The target is an MPN domain-containing protein: MYIKCNSNIKVFDCESVAKVFYEVLKNECEVDQTKEHFWAMGLNTKNRVLYLELISLGTLTEGLVHPREVFKSAILKSVCSLIFCHNHPSGESKPSDQDITVTRTLKKGGEILGIKILDHIILGKNDVFSFAREGMLGG

The starting antibody Fv, numbered sequentially along its heavy (H:) and light (L:) chains, is: VH: QVQLQQPGAELVKPGASVRLSCKASGYTFTYYYMYWVRQRPGQGLQSIGGINPKNGYANFNERFKTKATLTVDKSSSIAYLQLNSLTSEDSAVYYCTRNPSSGYLPVYGYWGQGTLVTVSA VL: DIQMTQTTSSLSASLGDRVTISCRASQDINEKVNWYQQKPDGTVKLLIYYTDILHSGVSSRFSGSGSGTDYSLTIKNLEQEDIATYFCQQSLTQPATFGGGTKLEIK

Modelled complex:
């Protein structure tokens, strides 16, 4: 799933990012809302949203969330930066070891391609985990 | 309510060092960058640097790289600015300030009342 | 370093007026400008960040605009408590830098 945006939405913190992704998740059918999603959000130099792309629906794996799949739209649309988001159907926002590994791999991919990874957000039922806020994104 | 509490004043001698404190309350201390800004008498505002309280990593305005050290005490929710080798040019009000949100860029959202540092013989 | 210039150092206006304070950056800052109010007693608070986002608890009488190198803060329906010095600041590159300030007085 790929949603082209008209650059009217500006994101500046994990709360504004989470708001966008909660709206996307809310508009899905009830069956899909119970599944694990991984999205990529492409931003321009002014932190305005260019697109939202569903990279994976179901269990996260390195094979399903691979740099070539994640960065494909980012390269074609010449984005400045990316933000990633996924949800845990359990409602728990704490990252798994695989979430940490995927984030590290994508950060390295972004560094090579010159595309800045601003954050990775995990949506829980009652809270939001931010890799950047928790110091788990490198600085 | 977000609060950043600073001592009102510090009187120090030239050549000495001083450590300024900023006691944070009303929020999760490790979720937000802490920044320091100074204002010399009759002058504008000048950024010193910032620190991520979660991991202790600090970034400095190059001008302050050897003058200043930033640290935190996570258990007490206190940020510290240490100023070394003080001269009269270091006499200023020193503010601590926190991002307005878990934002991705340096924005100075909540401010302490400032500590007036006076360097005199 | 990116220089932020506020060419108007002092401004007088009447209660109820609308005023605009200007700020120019030495390069395109991609709308990453913030605005601060410093009261005569030294108290500082954030008004606007990322050009046009109103900080929590700030009156909607304040608004921001601009692009590229040119940015402005607008205050409508001026009140006595608006007597202050106003600073712009860029967040695009380190070190974050401030304009020289614009002192607002009510006549």
């Amino acid at each position: 799933m790929y949603i082209k945006c008209n650059s009217n939405i500006k994101v500046f913190d994990c709360e504004s990012v989470a708001k966008v992704f909660y709206e996307v998740l809310k508009n899905e059918c009830e069956v899909d809302q119970t599944k694990e999603h991984f999205w990529a959000m492409g931003l321009n130099t002014k932190n305005r949203v260019l697109y939202l792309e569903l990279i994976s629906l179901g269990t996260l794996t390195e094979g399903l969330v691979h740099p070539r799949e994640v960065f494909k739209s980012a390269i074609l649309k010449s984005v400045c930066s990316l933000i990633f988001c996924h949800n845990h159907p359990s409602g728990e926002s704490k990252p798994s070891d695989q979430d940490i590994t995927v984030t590290r791999t994508l950060k390295k991919g972004g560094e090579i391609l010159g595309i800045k990874i601003l954050d990775h957000i995990i949506l829980g039922k009652n809270d939001v985990f931010s890799f950047a806020r928790e110091g788990m994104l490198g600085g | 309510q977000v609060q950043l509490q600073q001592p009102g004043a510090e009187l120090v001698k030239p050549g000495a060092s001083v450590r300024l404190s900023c006691k944070a309350s009303g929020y999760t201390f490790t979720y937000y960058y802490m920044y320091w800004v100074r204002q010399r008498p009759g002058q504008g505002l000048q950024s010193i640097g910032g620190i991520n309280p979660k991991n202790g990593y600090a970034n400095f305005n190059e001008r302050f790289k050897t003058k200043a050290t930033l640290t935190v005490d996570k258990s007490s929710s206190i940020a510290y600015l240490q100023l070394n080798s003080l001269t009269s040019e270091d006499s200023a009000v020193y503010y601590c300030t926190r991002n307005p949100s878990s934002g991705y860029l340096p924005v100075y959202g909540y401010w302490g009342q400032g500590t007036l540092v006076t360097v005199s013989a | 370093d990116i220089q932020m210039t506020q060419t108007t150092s002092s401004l007088s206006a009447s209660l109820g007026d609308r005023v605009t304070i200007s700020c120019r950056a030495s390069q395109d800052i991609n709308e990453k400008v913030n605005w601060y109010q410093q009261k005569p007693d030294g108290t500082v608070k954030l008004l606007i960040y990322y050009t046009d986002i109103l900080h929590s608890g700030v009156s909607s009488r304040f608004s921001g605009s601009g692009s590229g190198t040119d940015y402005s803060l607008t205050i409508k329906n001026l009140e006595q408590e608006d007597i202050a010095t106003y600073f712009c600041q860029q967040s695009l590159t380190q070190p974050a830098t401030f304009g020289g300030g614009t002192k607002l007085e009510i006549k």

Every structure and effect on binding here is a computed, presumably reasonable guess rather than a measurement.

## Mutant 1

Threonine goes in place of H:Tyr57, proline of H:Ser102, isoleucine of H:Gly103 and arginine of L:Tyr50. H:Tyr57 has no steady partner, H:Ser102 rests on target Arg133, H:Gly103 grazes Phe12 and Asp13, and L:Tyr50 contacts Lys10 and Phe12. Should we expect binding to stay intact, or change?

It is predicted to change, much for the worse, with no reliable pose. Proline and isoleucine may distort CDR-H3, but no mutation can be singled out.

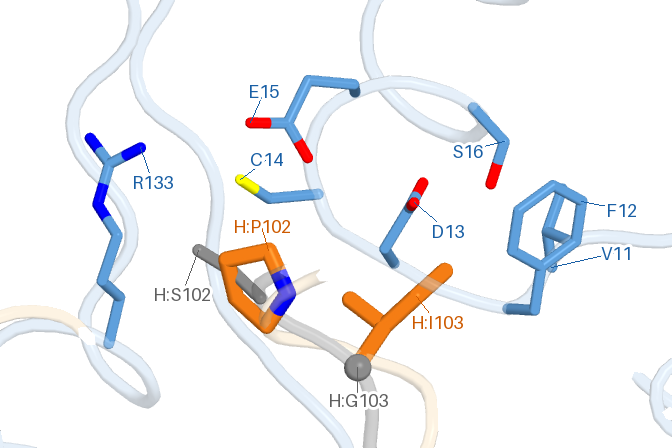
Proline at H:102 and isoleucine at H:103 are overlaid on the earlier pose near target Phe12, Asp13 and Arg133, with old side chains gray, new ones orange and target residues blue. Only one of the repeated predictions is pictured each time, with dashes for its possible hydrogen bonds; a bond that most other predictions lack is treated as absent in the text.

## Mutant 2

L:Tyr50 lies against target Phe12 and hydrogen-bonds through its backbone to Lys10. What would you expect phenylalanine in its place to do to binding?

Probably nothing. Both contacts survive, and H:Tyr104 also reaches target Ala132. The hydroxyl seems dispensable, though the working design keeps tyrosine.

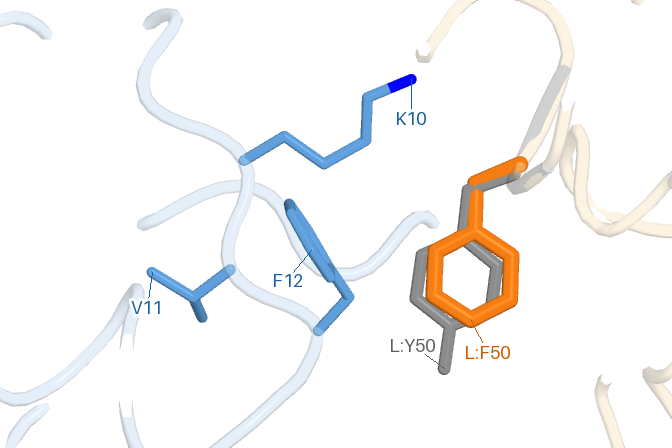
Phenylalanine in place of L:Tyr50 appears beside target Lys10 and Phe12.

## Mutant 3

Suppose glutamate goes in place of L:Leu92, a CDR-L3 residue without a lasting target contact. Would that be an upgrade?

Yes, a predicted upgrade, and it is carried forward. The glutamate finds no partner either. Elsewhere, L:Asn30 gains a hydrogen bond to target Thr45, and H:Tyr31 stops packing against Glu134. These contacts do not clearly explain the gain.

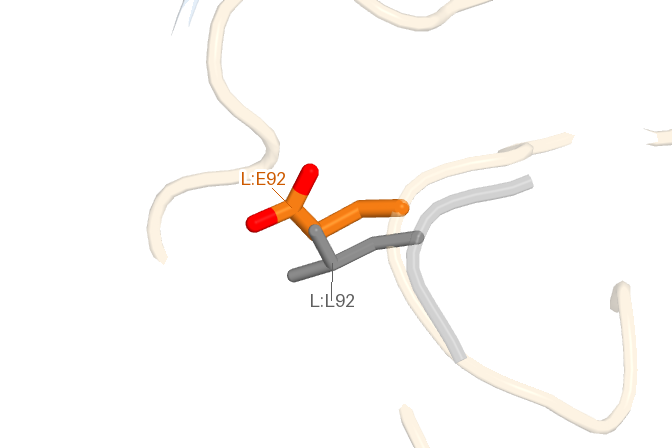
Glutamate stands in place of L:Leu92, with no target residue near enough to draw.

## Mutant 4

H:Tyr31 in CDR-H1 leans on target Arg133. Should histidine in its place leave binding intact, or change it?

Predicted binding stays intact, and tyrosine remains. Histidine keeps that contact and hydrogen-bonds to target Glu134, a bond perhaps worth little more than the bonds to water it replaces.

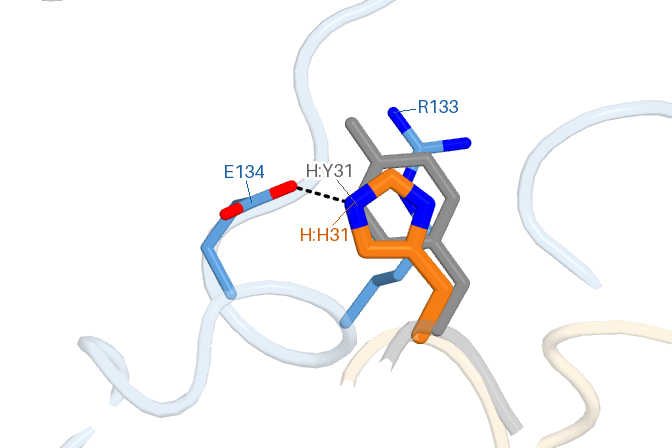
Histidine in place of H:Tyr31 appears with target Arg133 and Glu134.

## Mutant 5

L:Asn30 in CDR-L1 hydrogen-bonds to target Thr45 and fits against Thr45 and Lys46. What would leucine in its place do to binding?

Weaken it, the prediction says, so asparagine stays. Leucine only brushes those residues. It is similar in size but has no amide, which suggests that this spot needs a polar partner.

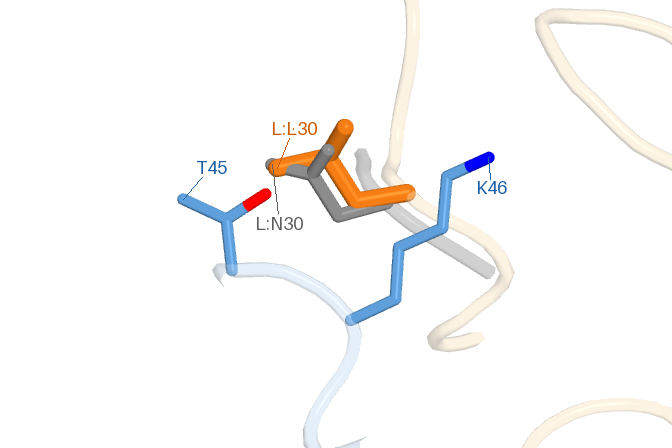
Leucine in place of L:Asn30 appears with target Thr45 and Lys46.

## Mutant 6

Suppose aspartate goes in place of H:Asn55, asparagine of H:Leu105, glutamate of L:Lys32 and glycine of L:Asp52. H:Asn55 grazes target Gly135 and Gly139, and H:Leu105 grazes Asn47. L:Lys32 hydrogen-bonds to the target's Thr45 backbone, and L:Asp52 forms a salt bridge with Lys10. Is this an upgrade?

No, a large predicted downgrade, without a dependable pose. Glutamate cannot donate lysine's hydrogen bond and glycine cannot form a salt bridge, so the light-chain mutations are plausible, unproven causes.

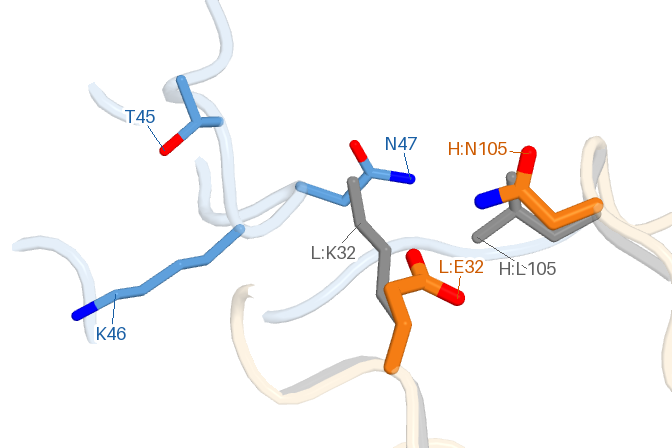
Glutamate at L:32 and asparagine at H:105 are overlaid on the earlier pose near target Thr45, Lys46 and Asn47.

## Mutant 7

H:Asn52 in CDR-H2 makes no consistent target contact. Should we expect lysine in its place to change binding?

Yes, for the better in the prediction, and it joins the working design. Lysine hydrogen-bonds to the backbone of Ala132, in a target helix. Its length probably spans a gap that asparagine cannot.

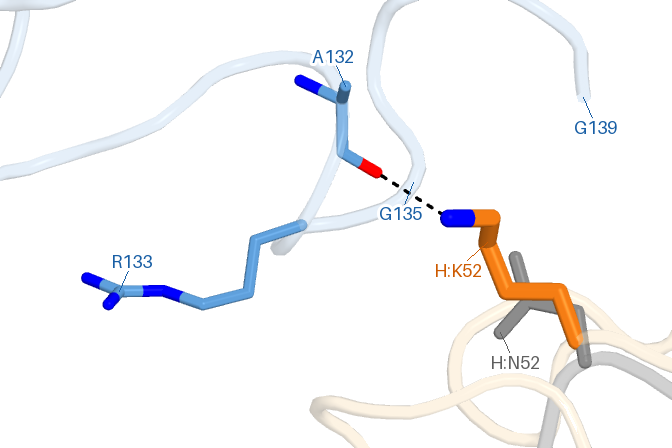
Lysine in place of H:Asn52 appears with target Ala132, Arg133 and Gly135.

## Mutant 8

Glycine goes in place of H:Tyr31, serine of H:Lys52, leucine of H:Lys54 and lysine of H:Tyr104. The first three old residues contact target Arg133, Ala132, and Glu134 with Gly135, respectively. H:Tyr104 nestles among target Phe12, Asp13, Ile83, Leu118 and Asp119, hydrogen-bonding to Asp119 and the Phe12 and Cys14 backbones. What would you expect of binding?

It is predicted to weaken greatly, and no trustworthy pose emerges. Losing the well-embedded ring at H:104 is a likely cause, though the other mutations may contribute.

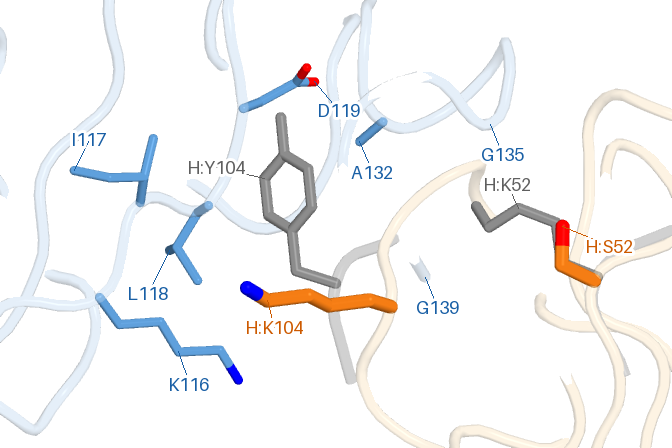
Lysine at H:104 and serine at H:52 are overlaid on the earlier pose near target Leu118, Asp119 and Ala132.

## Mutant 9

Suppose arginine goes in place of H:Tyr31, valine of H:Lys54, alanine of H:Ser102 and leucine of L:Thr51. H:Tyr31 and H:Ser102 touch target Arg133, H:Lys54 salt-bridges to Glu134 and touches Gly135, and L:Thr51 has no regular partner. Would that be an upgrade?

Yes, a computed upgrade, and all four are kept. Arginine forms a salt bridge with target Glu134 while lying against Arg133 despite their like charges. Valine packs against Glu134, alanine retains Arg133, and leucine skims Lys10, which L:Ile53 now contacts too. The relocated salt bridge may help, but the credit cannot be divided.

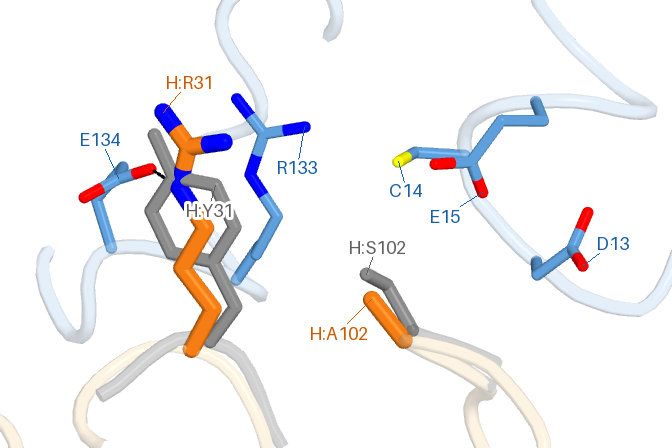
Alanine at H:102 and arginine at H:31 appear with target Asp13, Arg133 and Glu134.

## Mutant 10

Glutamate goes in place of H:Val54, threonine of H:Tyr57, aspartate of H:Tyr104 and glycine of L:Asn30. The old residues touch, respectively, target Glu134, Gly139, the patch around Phe12 and Asp119, and Thr45 with Lys46. Should binding stay intact?

No, the modelled change is far for the worse. The antibody adopts a different pose, with aspartate meeting target Lys94 and Asp97 and the other three making no steady contact. Acidic side chains would probably be repelled by Asp119 and Glu134 at the original site.

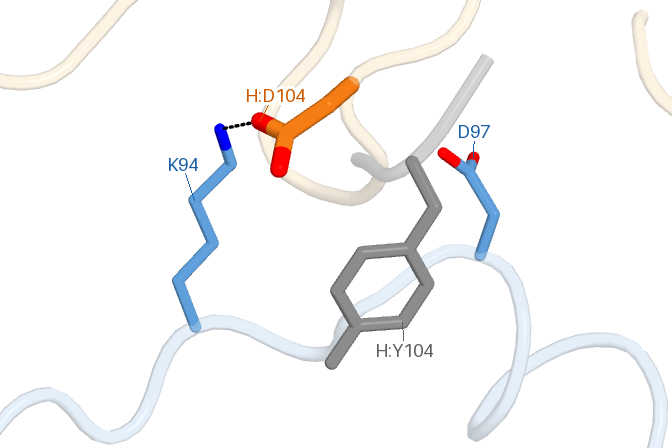
Aspartate in place of H:Tyr104 appears near target Lys94 and Asp97, with the old binder overlaid on the new pose.

## Mutant 11

Arginine goes in place of H:Lys52, aspartate of both H:Tyr57 and L:Glu31, and phenylalanine of L:Tyr50. H:Lys52 bonds to target Ala132, H:Tyr57 touches Gly139, L:Glu31 salt-bridges to Lys46 and Arg48, and L:Tyr50 contacts Lys10, Phe12 and Asn47. What, if anything, happens to predicted binding?

Essentially nothing, so the working design stands. Arginine preserves the Ala132 bond, aspartate at L:31 bridges only to Lys46, and the mutated residues let go of Gly139 and Asn47. New CDR-H3 contacts, including a backbone bond from H:Ala102 to target Cys14, may offset the losses.

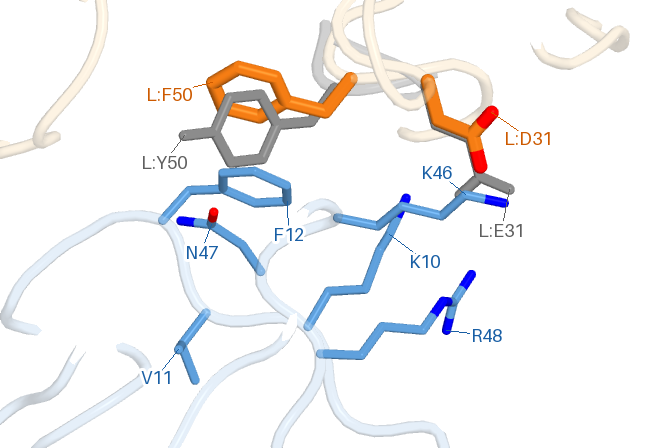
Phenylalanine at L:50 and aspartate at L:31 appear with target Lys10, Phe12, Lys46 and Arg48.

## Mutant 12

Suppose tryptophan goes in place of H:Tyr57, aspartate of L:Asn30, serine of L:Lys32 and phenylalanine of L:Tyr50. H:Tyr57 meets target Gly139, both CDR-L1 residues hydrogen-bond to Thr45, and L:Tyr50 meets Lys10, Phe12 and Asn47. Is that an upgrade?

No, a steep predicted downgrade. Tryptophan keeps Gly139 and phenylalanine keeps Phe12, but both Thr45 bonds vanish. Aspartate instead pairs with target Lys10 and Arg48, and serine bonds to Lys10. Since phenylalanine alone is tolerated, a displaced CDR-L1 is a likelier cause, despite its new salt bridges.

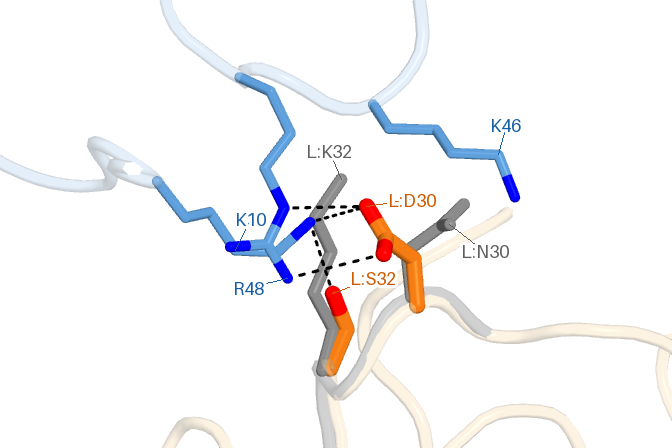
Aspartate at L:30 and serine at L:32 appear near target Lys10, Lys46 and Arg48, with the old binder overlaid on the new pose.

## Mutant 13

H:Ala58 in CDR-H2 has no stable target contact. Should threonine in its place alter binding?

It is expected to leave binding intact, and alanine stays. Threonine finds no partner either, which probably explains the indifference.

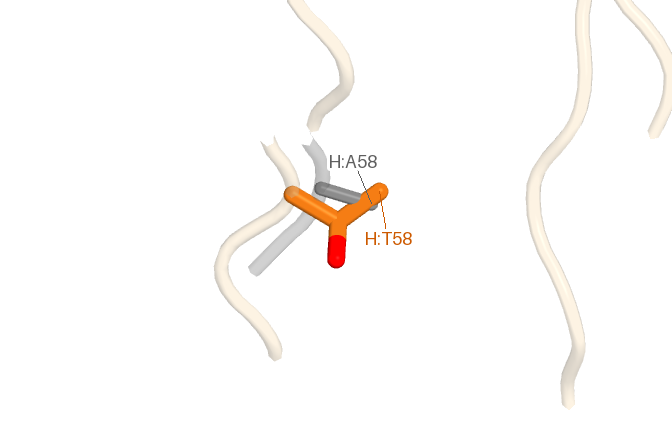
Threonine stands in place of H:Ala58, with no target residue within drawing range.

## Mutant 14

Asparagine goes in place of H:Lys52, glutamate of H:Tyr57, threonine of H:Ala58 and glycine of H:Ala102. H:Lys52 bonds to target Ala132, H:Tyr57 touches Gly139, H:Ala58 is unpartnered, and H:Ala102 rests on Arg133. What would you expect this to do to binding?

Probably weaken it, so the mutant is dropped. All three contacts disappear, as do the H:Arg31 salt bridge, the H:Asn55 bond to target Gly135 and the H:Tyr104 contact with Leu118. Undoing the helpful lysine likely contributes, and glycine may loosen CDR-H3.

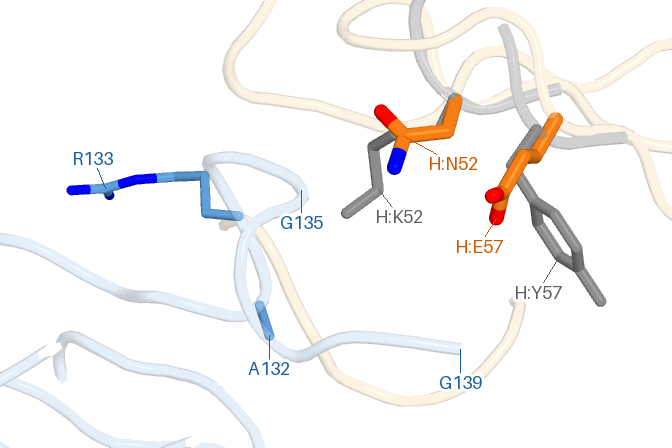
Asparagine at H:52 and glutamate at H:57 appear with target Ala132, Gly135 and Gly139.

## Mutant 15

Suppose glutamine goes in place of H:Leu105, a CDR-H3 residue that just reaches target Asn47. Would that be an upgrade?

No, the prediction is more of a wash, and leucine stays. Glutamine touches Asn47 just as lightly, perhaps too lightly for polarity to matter.

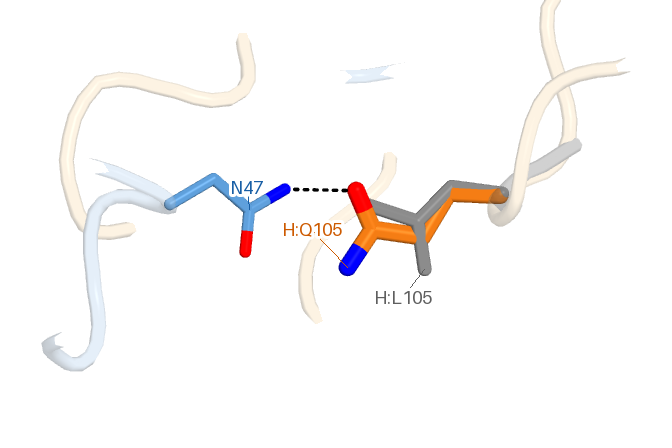
Glutamine in place of H:Leu105 appears beside target Asn47.

## What this target wants

The best design overall is mutant 9: VH: QVQLQQPGAELVKPGASVRLSCKASGYTFTRYYMYWVRQRPGQGLQSIGGIKPVNGYANFNERFKTKATLTVDKSSSIAYLQLNSLTSEDSAVYYCTRNPSAGYLPVYGYWGQGTLVTVSA VL: DIQMTQTTSSLSASLGDRVTISCRASQDINEKVNWYQQKPDGTVKLLIYYLDILHSGVSSRFSGSGSGTDYSLTIKNLEQEDIATYFCQQSETQPATFGGGTKLEIK

It carries H:Arg31, H:Lys52, H:Val54, H:Ala102, L:Leu51 and L:Glu92, and is predicted to bind far better than the start, through a confidently modelled interface.

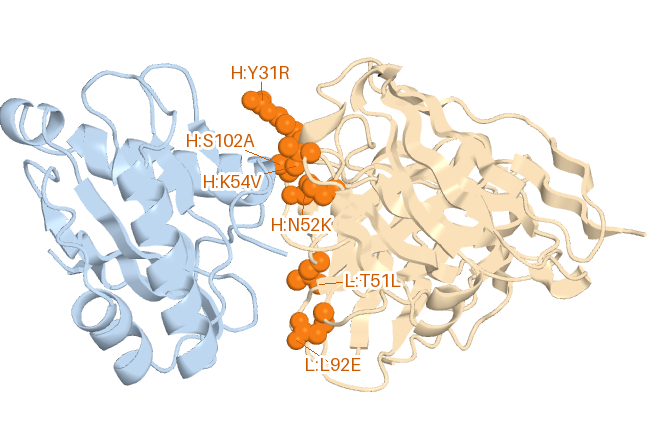
The final complex shows the target in pale blue, the binder in pale orange and side chains differing from the start as orange spheres.

The predictions favor tyrosine at H:104, whose ring and hydrogen bonds suit the partly hydrophobic patch around target Phe12, Leu118 and Asp119, although it is never mutated alone. They also favor an aromatic ring at L:50 against Phe12, and a long, basic hydrogen-bond donor at H:52 to reach the Ala132 backbone.

Around this core, they favor keeping L:Asn30 and L:Lys32 bonded to target Thr45. The better designs also retain acids at L:31 and L:52, facing target Lys46, Arg48 and Lys10, and a basic residue at H:31 or H:54 for Glu134.

H:58 and H:105 tolerate the single mutations tried. The predictions argue against leucine at L:30 and, less directly, against charge at H:104, proline or glycine at H:102, and trading the Thr45 hydrogen bonds for extra salt bridges.